# Substitutions in a minibinder against a gammaproteobacterial Abi-like protein

The target is an Abi-like protein from Gammaproteobacteria.

Target sequence: MTHPSIDLTNVALSLSETRLKTFQDYYGHPYCINSAMSLYGWNGQVSSAFMLPLHICEVIVRNAVHQVLTKTYGENWPWSEAFERSLPANGRYSPRRDLISARQRQTTTGKVIPELKFVFWQKMFTSRHKTRLWDAEILNTFPNGTAQLTAEQLLLNIYKSLESIRLIRNRIAHHEHLINRNLYDDYSNIVQLISYRCTDSVNWLKSIEQLSPLLSNKPNRQNIMRPLISGCHYQPVHRQIN

Starting binder: MSERERALEAFFRGLLKLFEKYIQDSDNEEDIREVSELFDAYLKAMEGKLSLEEFAERYEKLKKKLEAQA

The predicted pose of the binder on its target:
Amino acid sequence: MTHPSIDLTNVALSLSETRLKTFQDYYGHPYCINSAMSLYGWNGQVSSAFMLPLHICEVIVRNAVHQVLTKTYGENWPWSEAFERSLPANGRYSPRRDLISARQRQTTTGKVIPELKFVFWQKMFTSRHKTRLWDAEILNTFPNGTAQLTAEQLLLNIYKSLESIRLIRNRIAHHEHLINRNLYDDYSNIVQLISYRCTDSVNWLKSIEQLSPLLSNKPNRQNIMRPLISGCHYQPVHRQIN
Amino acid sequence: MSERERALEAFFRGLLKLFEKYIQDSDNEEDIREVSELFDAYLKAMEGKLSLEEFAERYEKLKKKLEAQA
């Protein structure tokens, strides 16, 4: 079997040596471009593979909040004065300003929803909305919440889970590396939040996602030791059997 | 209600007050992360995986930090 030779020095120049430094330093060993590029590529594959779990989770949470807002304020809840007044107006980010801005360009609720920032939906899971929305609806909306959590605990746990999701979502969007995170915990958090609402959606996601195989195949310290035996060149197949 | 259950309830009320005062209307990412981690510790304490003494130390440390920032 013959593969074309790849000049990893040219690849590293295209990507920037500064960007690769974190990946060079990860194992604490002398530099090997093969090990750095393997980890860099794996990080990119993992970042891409997180997008589906993140997307499904965000859509499910938006739909859950949308249904509760519709029940409470009506089908045109983005234009409800009662809802608008329930939202804080102050601070660098204001859900009230986000709502007003999002609805000005749109005529239907379905078109307003995608214009609202992720943090808008997260902030709906605060004590501010407990009495009007969640006292009656949190367990109906998330019927698979843990048996050990009260409604208030579940509300706070959902907010916390969405914060973790927001942080990893932002790192991926800004091309920041993931190699020092507990990525299994990140994925488990996404799956757990989806499961609170719909276990069939969890099972479906698990049947199509590509993140789990990637996490089990993270480049390891054995790949760094191969350069000490022979010249350090990129090869499609690792020489772990040397 | 047992003494342990009363302590857990009091700690949850305190944690909820920290969240309401410092987090729910904030965009300070470090503070939000730290209160989120404190809630994870609370869940472990509920399950018996973390002692109430260790939780209390984490709770008081974060409360003092947030109050000093105000």

Every structure and every effect on binding described here was predicted by computation, and none was measured.

## Trial 1: E to Y at position 20, Y to S at position 42

In the binder's first helix, E20 lay against the target's S127 and hydrogen-bonded to it, while Y42 in the second helix grazed the target's Q153. Together the substitutions were predicted to destabilize the complex severely, and the starting design remained the current lead. The variant had no reliable placement. Losing the hydrogen bond could have mattered, as could removing a large ring from the second helix.

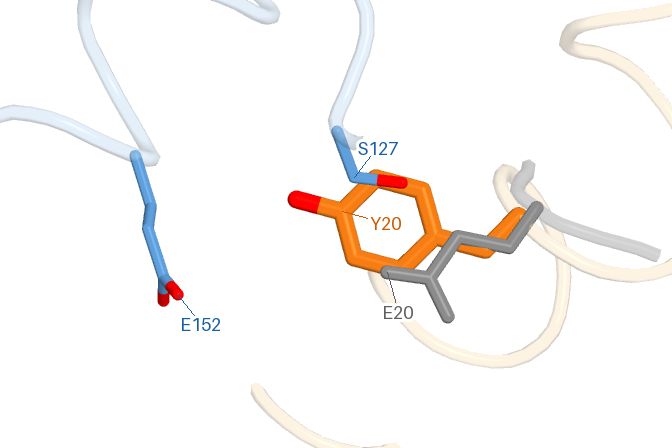
E to Y at position 20 near the target's S127 and E152, with the old side chain gray, the new one orange and target residues blue. In every panel, a dashed line is a polar contact in that particular model; the text follows the consensus of the predictions, so the two can differ.

## Trial 2: R to N at position 13

The binder's R13, in the first helix, formed a salt bridge with the target's E152. Computed binding went down sharply with asparagine, which was not kept. N13 made no lasting contact, probably being too short and lacking the charge to pair with glutamate. The binder's F12 picked up the target's L156, but its I23 and Q24 stopped packing against the target's Y159 and T126, respectively.

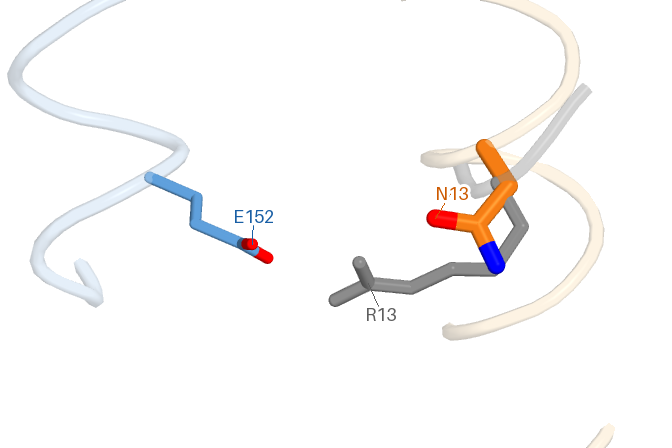
R to N at position 13 beside the target's E152.

## Trial 3: F to Y at position 19, D to F at position 25

The binder's F19, in the first helix, rested against the target's T126, L156 and Y159, and D25 in the following loop made a salt bridge with the target's R128. Predicted affinity was far lower, so neither substitution was retained. No dependable complex emerged. A hydroxyl may have suited that largely nonpolar patch poorly, and phenylalanine could not replace the charge pair.

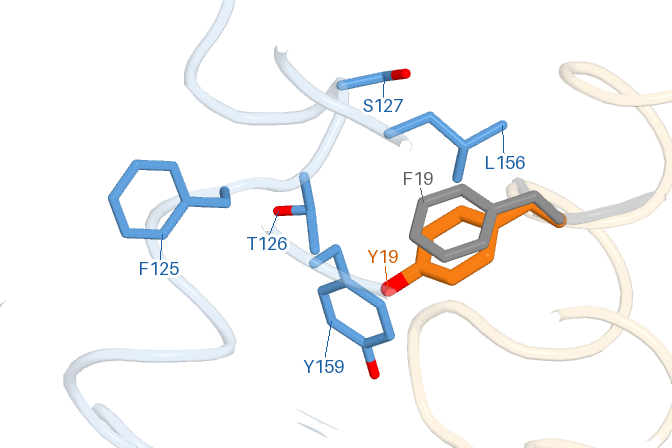
F to Y at position 19, overlaid on the earlier pose, with the target's F125, T126, S127, L156 and Y159.

## Trial 4: F to S at position 19, Q to E at position 24

This trial altered F19 on the same patch, along with the binder's loop residue Q24, which touched the target's T126 and made backbone hydrogen bonds with its K123 and S127. The pair was predicted to be very harmful and was dropped. S19 merely brushed L156. E24 lost the K123 bond but kept the other contacts and added a bond to S127, so the missing ring seemed the likelier cause.

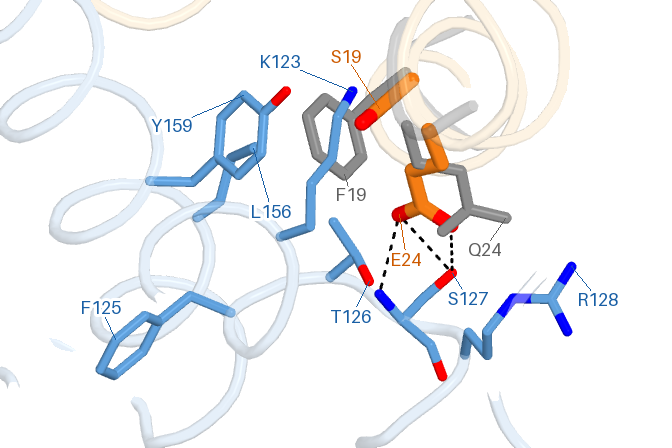
Q to E at position 24 and F to S at position 19 among the target's K123, T126, S127, L156 and Y159.

## Trial 5: S to D at position 36, Y to K at position 42

Both sites lay in the binder's second helix, where S36 sat against the target's K160 and Y42 lightly touched its Q153. Computed binding fell steeply, leaving the current lead unchanged. The model could not settle on a bound arrangement. Aspartate might have paired with K160, but the target's nearby E163 could have repelled it, and losing Y42 may have carried its own cost.

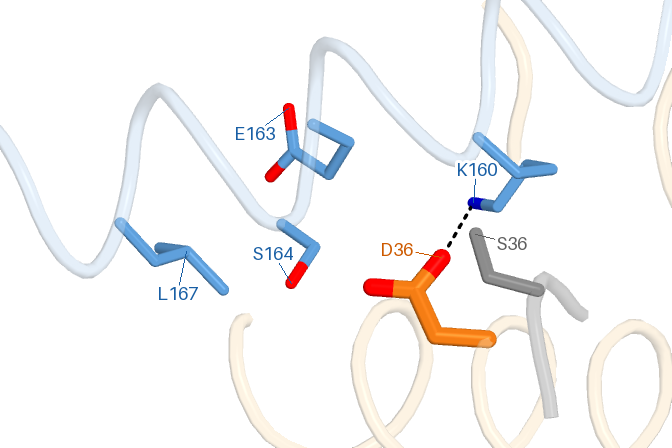
S to D at position 36 near the target's K160, E163, S164 and L167.

## Trial 6: F to M at position 19, E to R at position 20

These neighbors in the binder's first helix covered adjoining surfaces, F19 on the target's T126, L156 and Y159, and E20 bonded to its S127. The substitutions were predicted to destabilize the complex greatly and were discarded. The binder's position became uncertain. Flexible methionine may have been a poor stand-in for a flat ring, though the charge reversal could equally have been responsible.

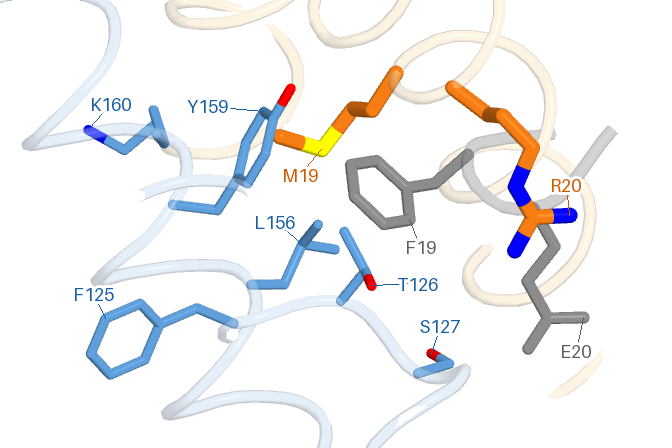
F to M at position 19 and E to R at position 20 with the target's T126, S127, L156 and Y159.

## Trial 7: L to E at position 43

The binder's L43, in the second helix, made only glancing contact with the target's L149 and N157. Predicted affinity was much lower with glutamate, and leucine stayed. No credible pose remained. Such light contacts did not explain so large a loss, although a charge may have been costly in a partly sheltered spot.

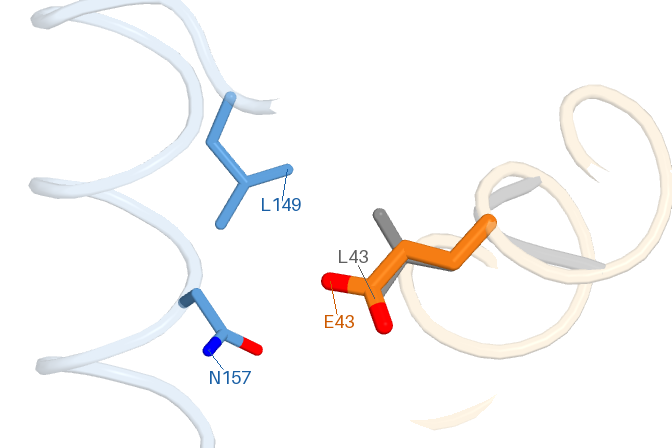
L to E at position 43, overlaid on the earlier pose, beside the target's L149 and N157.

## Trial 8: L to Q at position 16, E to D at position 29

In the binder's first helix, L16 skimmed the target's S127 and E152. Early in the second, E29 packed against the target's R166 and formed a salt bridge with it. Computed binding went up, and this variant became the current lead with both substitutions. Q16 still grazed E152, while D29 kept the salt bridge without the packing. A polar residue may have suited the surroundings of position 16, or a shorter acid may have steadied the bridge, but the contacts did not reveal which helped.

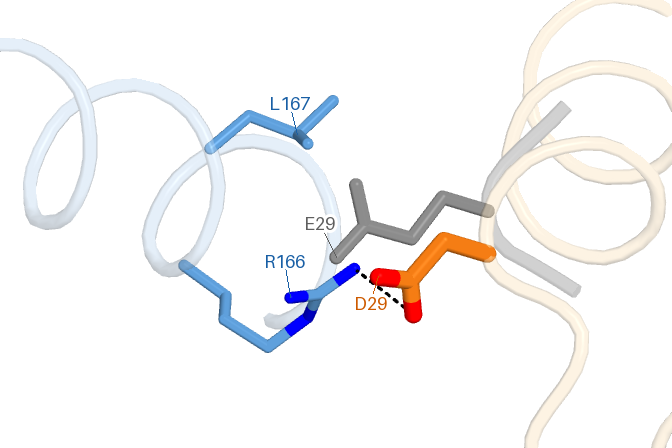
E to D at position 29 near the target's R166 and L167.

## Trial 9: R to A at position 33, F to Y at position 39

Along the binder's second helix, R33 leaned on the target's L167, and F39 lay across its L156, N157 and K160. This combination was predicted to be strongly harmful and was not carried forward. A33 had no persistent contact. Y39 preserved the ring's packing and added a hydrogen bond to the backbone of the target's Q153, and the binder's L15 reached L156. Those gains may have been outweighed by the lost L167 contact or the cost of burying a hydroxyl.

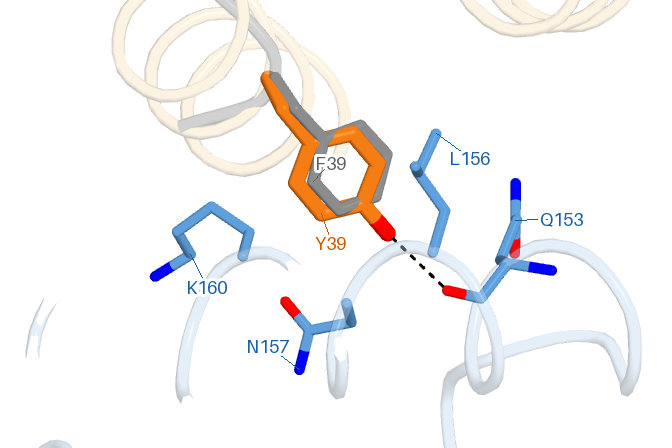
F to Y at position 39 with the target's Q153, L156, N157 and K160.

## Trial 10: D to E at position 29, F to P at position 39

The binder's D29 was paired with the target's R166, and F39 covered its L156, N157 and K160. Predicted affinity was far lower, and the current lead stood. The variant could not be docked with confidence. Since E29 had formed the same bridge in the starting design, suspicion fell on proline, which removed the ring and tends to break helices.

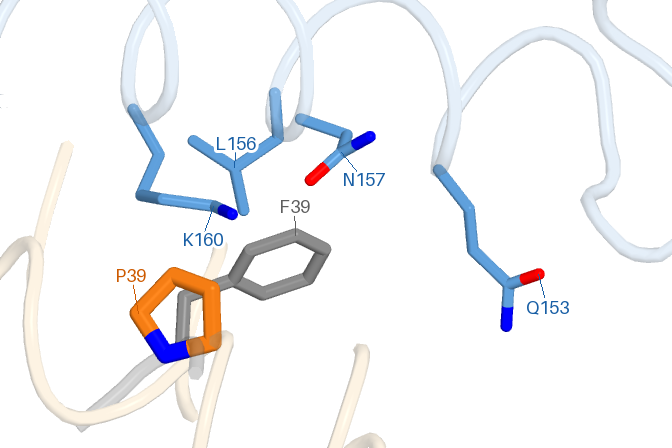
F to P at position 39, overlaid on the earlier pose, with the target's Q153, L156, N157 and K160.

## Trial 11: F to L at position 12

In the current lead, F12 of the first helix spread over the target's E152, Q153 and L156. Leucine alone was predicted to destabilize the complex badly, so it was rejected. No well-defined pose survived. Hydrophobicity was apparently insufficient here, perhaps because a flat ring covered these side chains better than a branched chain could.

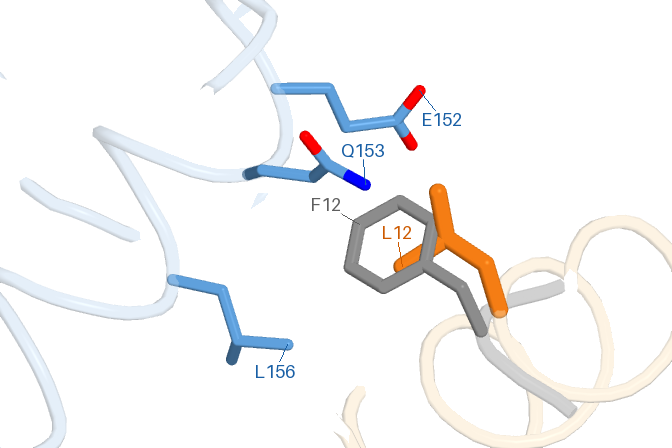
F to L at position 12 against the target's E152, Q153 and L156.

## Trial 12: F to L at position 12, F to V at position 39

The binder's F12 and F39 met the target's L156 from different helices, with F12 also touching its E152 and Q153, and F39 its N157 and K160. Computed binding went far down, and both rings were retained. L12 reached only Q153, V39 lost N157, and the salt bridge between the binder's R13 and E152 disappeared. The smaller side chains probably left the surface underfilled. Why a pose persisted here but not with L12 alone was unclear.

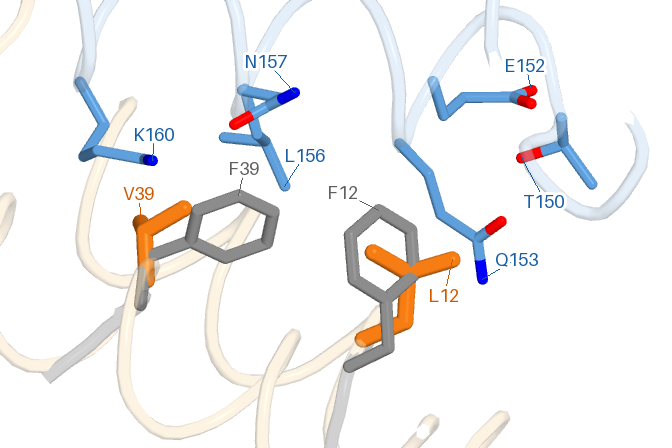
F to V at position 39 and F to L at position 12 with the target's E152, Q153, L156, N157 and K160.

## Trial 13: F to M at position 19, M to H at position 46

The binder's F19 now rested on the target's L156 and Y159, and M46, late in the second helix, touched its Q153. The substitutions were predicted to be highly harmful and were set aside. Again the placement was unreliable. Every variant lacking F19 had fared poorly, suggesting a need for that ring, but each carried another substitution, here a more polar histidine.

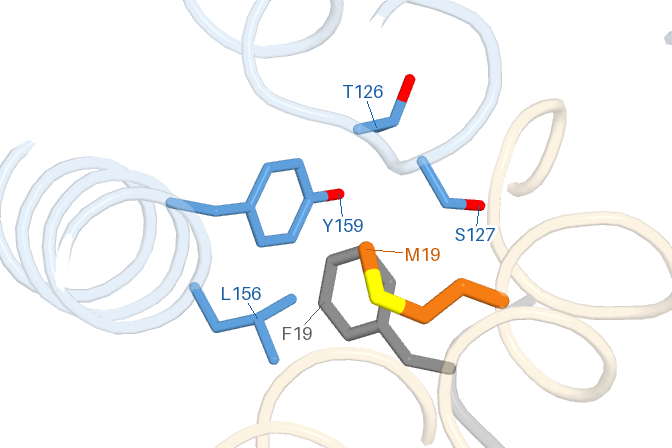
F to M at position 19 near the target's T126, S127, L156 and Y159.

## Trial 14: F to Y at position 12

This substitution added a hydroxyl to the binder's ring that lay on the target's E152, Q153 and L156. Predicted affinity was drastically lower, and F12 stayed. The model found no convincing complex. Aromatic character was evidently not enough either, possibly because the hydroxyl lacked room or a bonding partner.

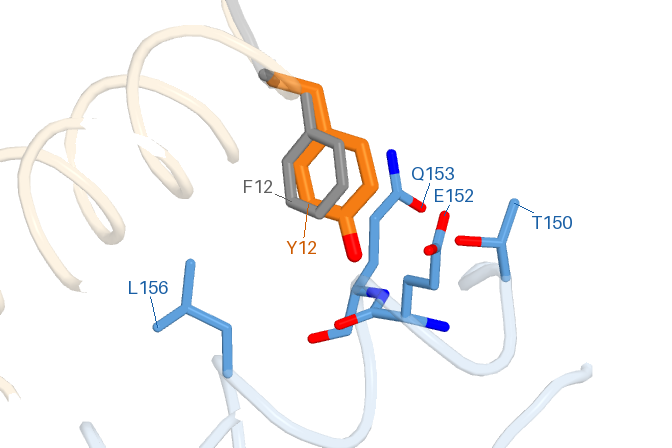
F to Y at position 12, overlaid on the earlier pose, with the target's T150, E152, Q153 and L156.

## Trial 15: D to I at position 40

The binder's D40, in the second helix, both packed against the target's K160 and formed a salt bridge with it. Computed binding dropped heavily with isoleucine, which was not adopted. The binder no longer had a clear position. A nonpolar side chain could not balance the lysine's charge, which likely accounted for the loss.

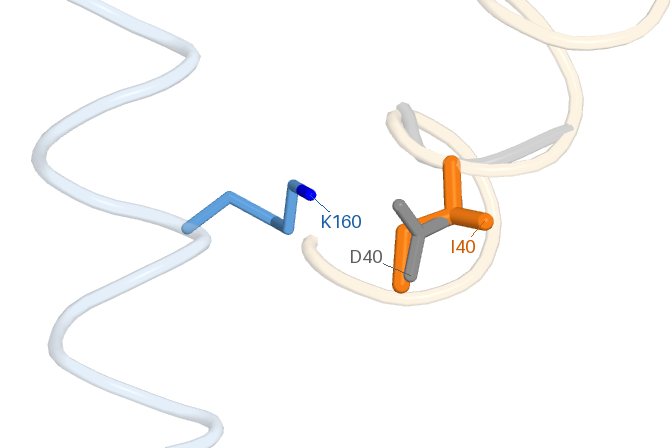
D to I at position 40, overlaid on the earlier pose, beside the target's K160.

## Trial 16: F to I at position 12, R to Q at position 33

The binder's F12 covered the target's E152, Q153 and L156, while R33 lay against its L167. A large destabilization of the complex was predicted, so the current lead held. No trustworthy pose resulted. Isoleucine plausibly shared leucine's poor fit at position 12, though shortening and neutralizing R33 may have contributed.

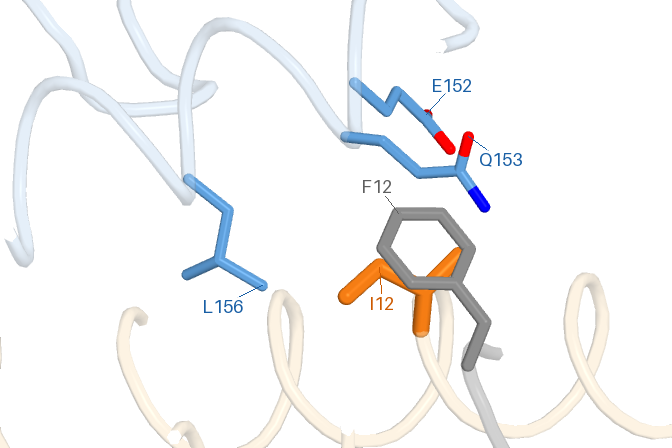
F to I at position 12 with the target's E152, Q153 and L156.

## Trial 17: V to F at position 35

The binder's V35, a turn before F39 in the second helix, had no consistent contact with the target. Phenylalanine was predicted to be helpful, and the variant became the current lead. F35 reached the target's L156, probably filling nonpolar space that valine was too short to occupy. The binder's Q24 gained a hydrogen bond to the target's S127 and lost one to its R128 backbone, while the binder's I23 gave up contacts with the target's K123 and Y159.

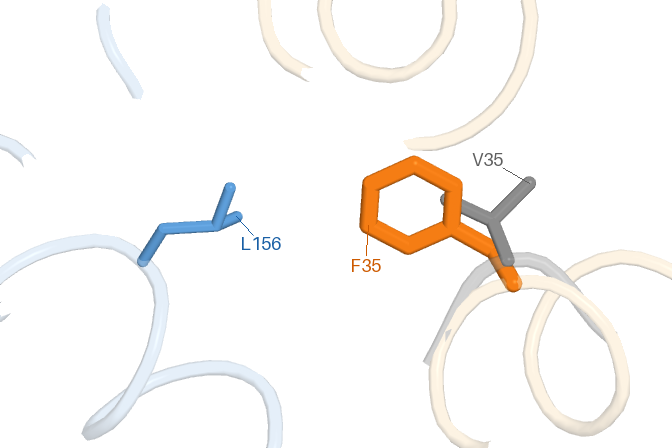
V to F at position 35 beside the target's L156.

## Trial 18: Q to E at position 24

The binder's Q24 touched the target's T126, made a backbone hydrogen bond with its K123, and bonded to both the backbone and side chain of its S127. Glutamate was predicted to be harmless but brought no clear gain, so Q24 stayed. E24 preserved all these contacts, presumably because it has a similar shape and also accepts hydrogen bonds. This pointed further toward S19 as the problem in trial 4, although the background differed.

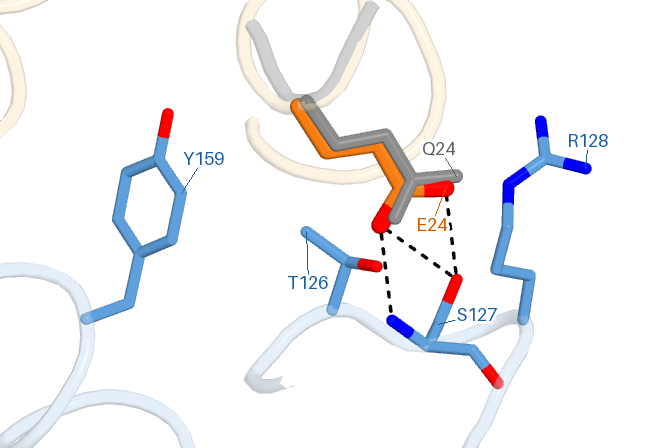
Q to E at position 24 with the target's T126, S127, R128 and Y159.

## The final design

The best design came from trial 17 and carried L to Q at position 16, E to D at position 29 and V to F at position 35. Its predicted affinity was far higher than that of the starting binder, and its interface was modelled with confidence.

Final binder: MSERERALEAFFRGLQKLFEKYIQDSDNDEDIREFSELFDAYLKAMEGKLSLEEFAERYEKLKKKLEAQA

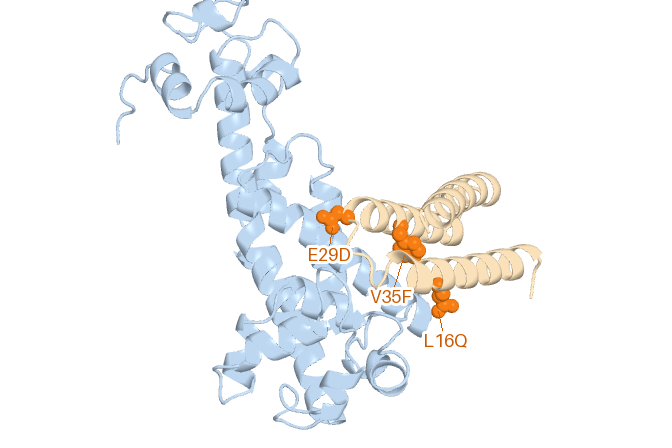
The final complex, with the target pale blue, the binder pale orange and the side chains that differ from the start as orange spheres.

## What this target wants from a binder

The predictions favored phenylalanines on and around the target's L156. The binder's F19, F35 and F39 all met that residue, and F12 covered the nearby E152 and Q153. The evidence was cleanest at position 12, where leucine and tyrosine each fared poorly alone, and at position 35, where adding the ring helped. Positions 19 and 39 were only changed alongside other sites.

Around these rings, the predictions favored complementary charges: the binder's R13 opposite the target's E152, D40 opposite K160 and, with less direct support, D25 opposite R128 and D29 opposite R166. Position 24 accepted glutamine or glutamate as a hydrogen-bonding partner for the target's S127.

The substitutions to avoid, by these predictions, were those that shrank the rings or added hydroxyls to them, removed salt bridges, or put proline in the second helix. Light contact was no guarantee of tolerance, since glutamate at position 43 was predicted to be very harmful, as were both variants that replaced Y42.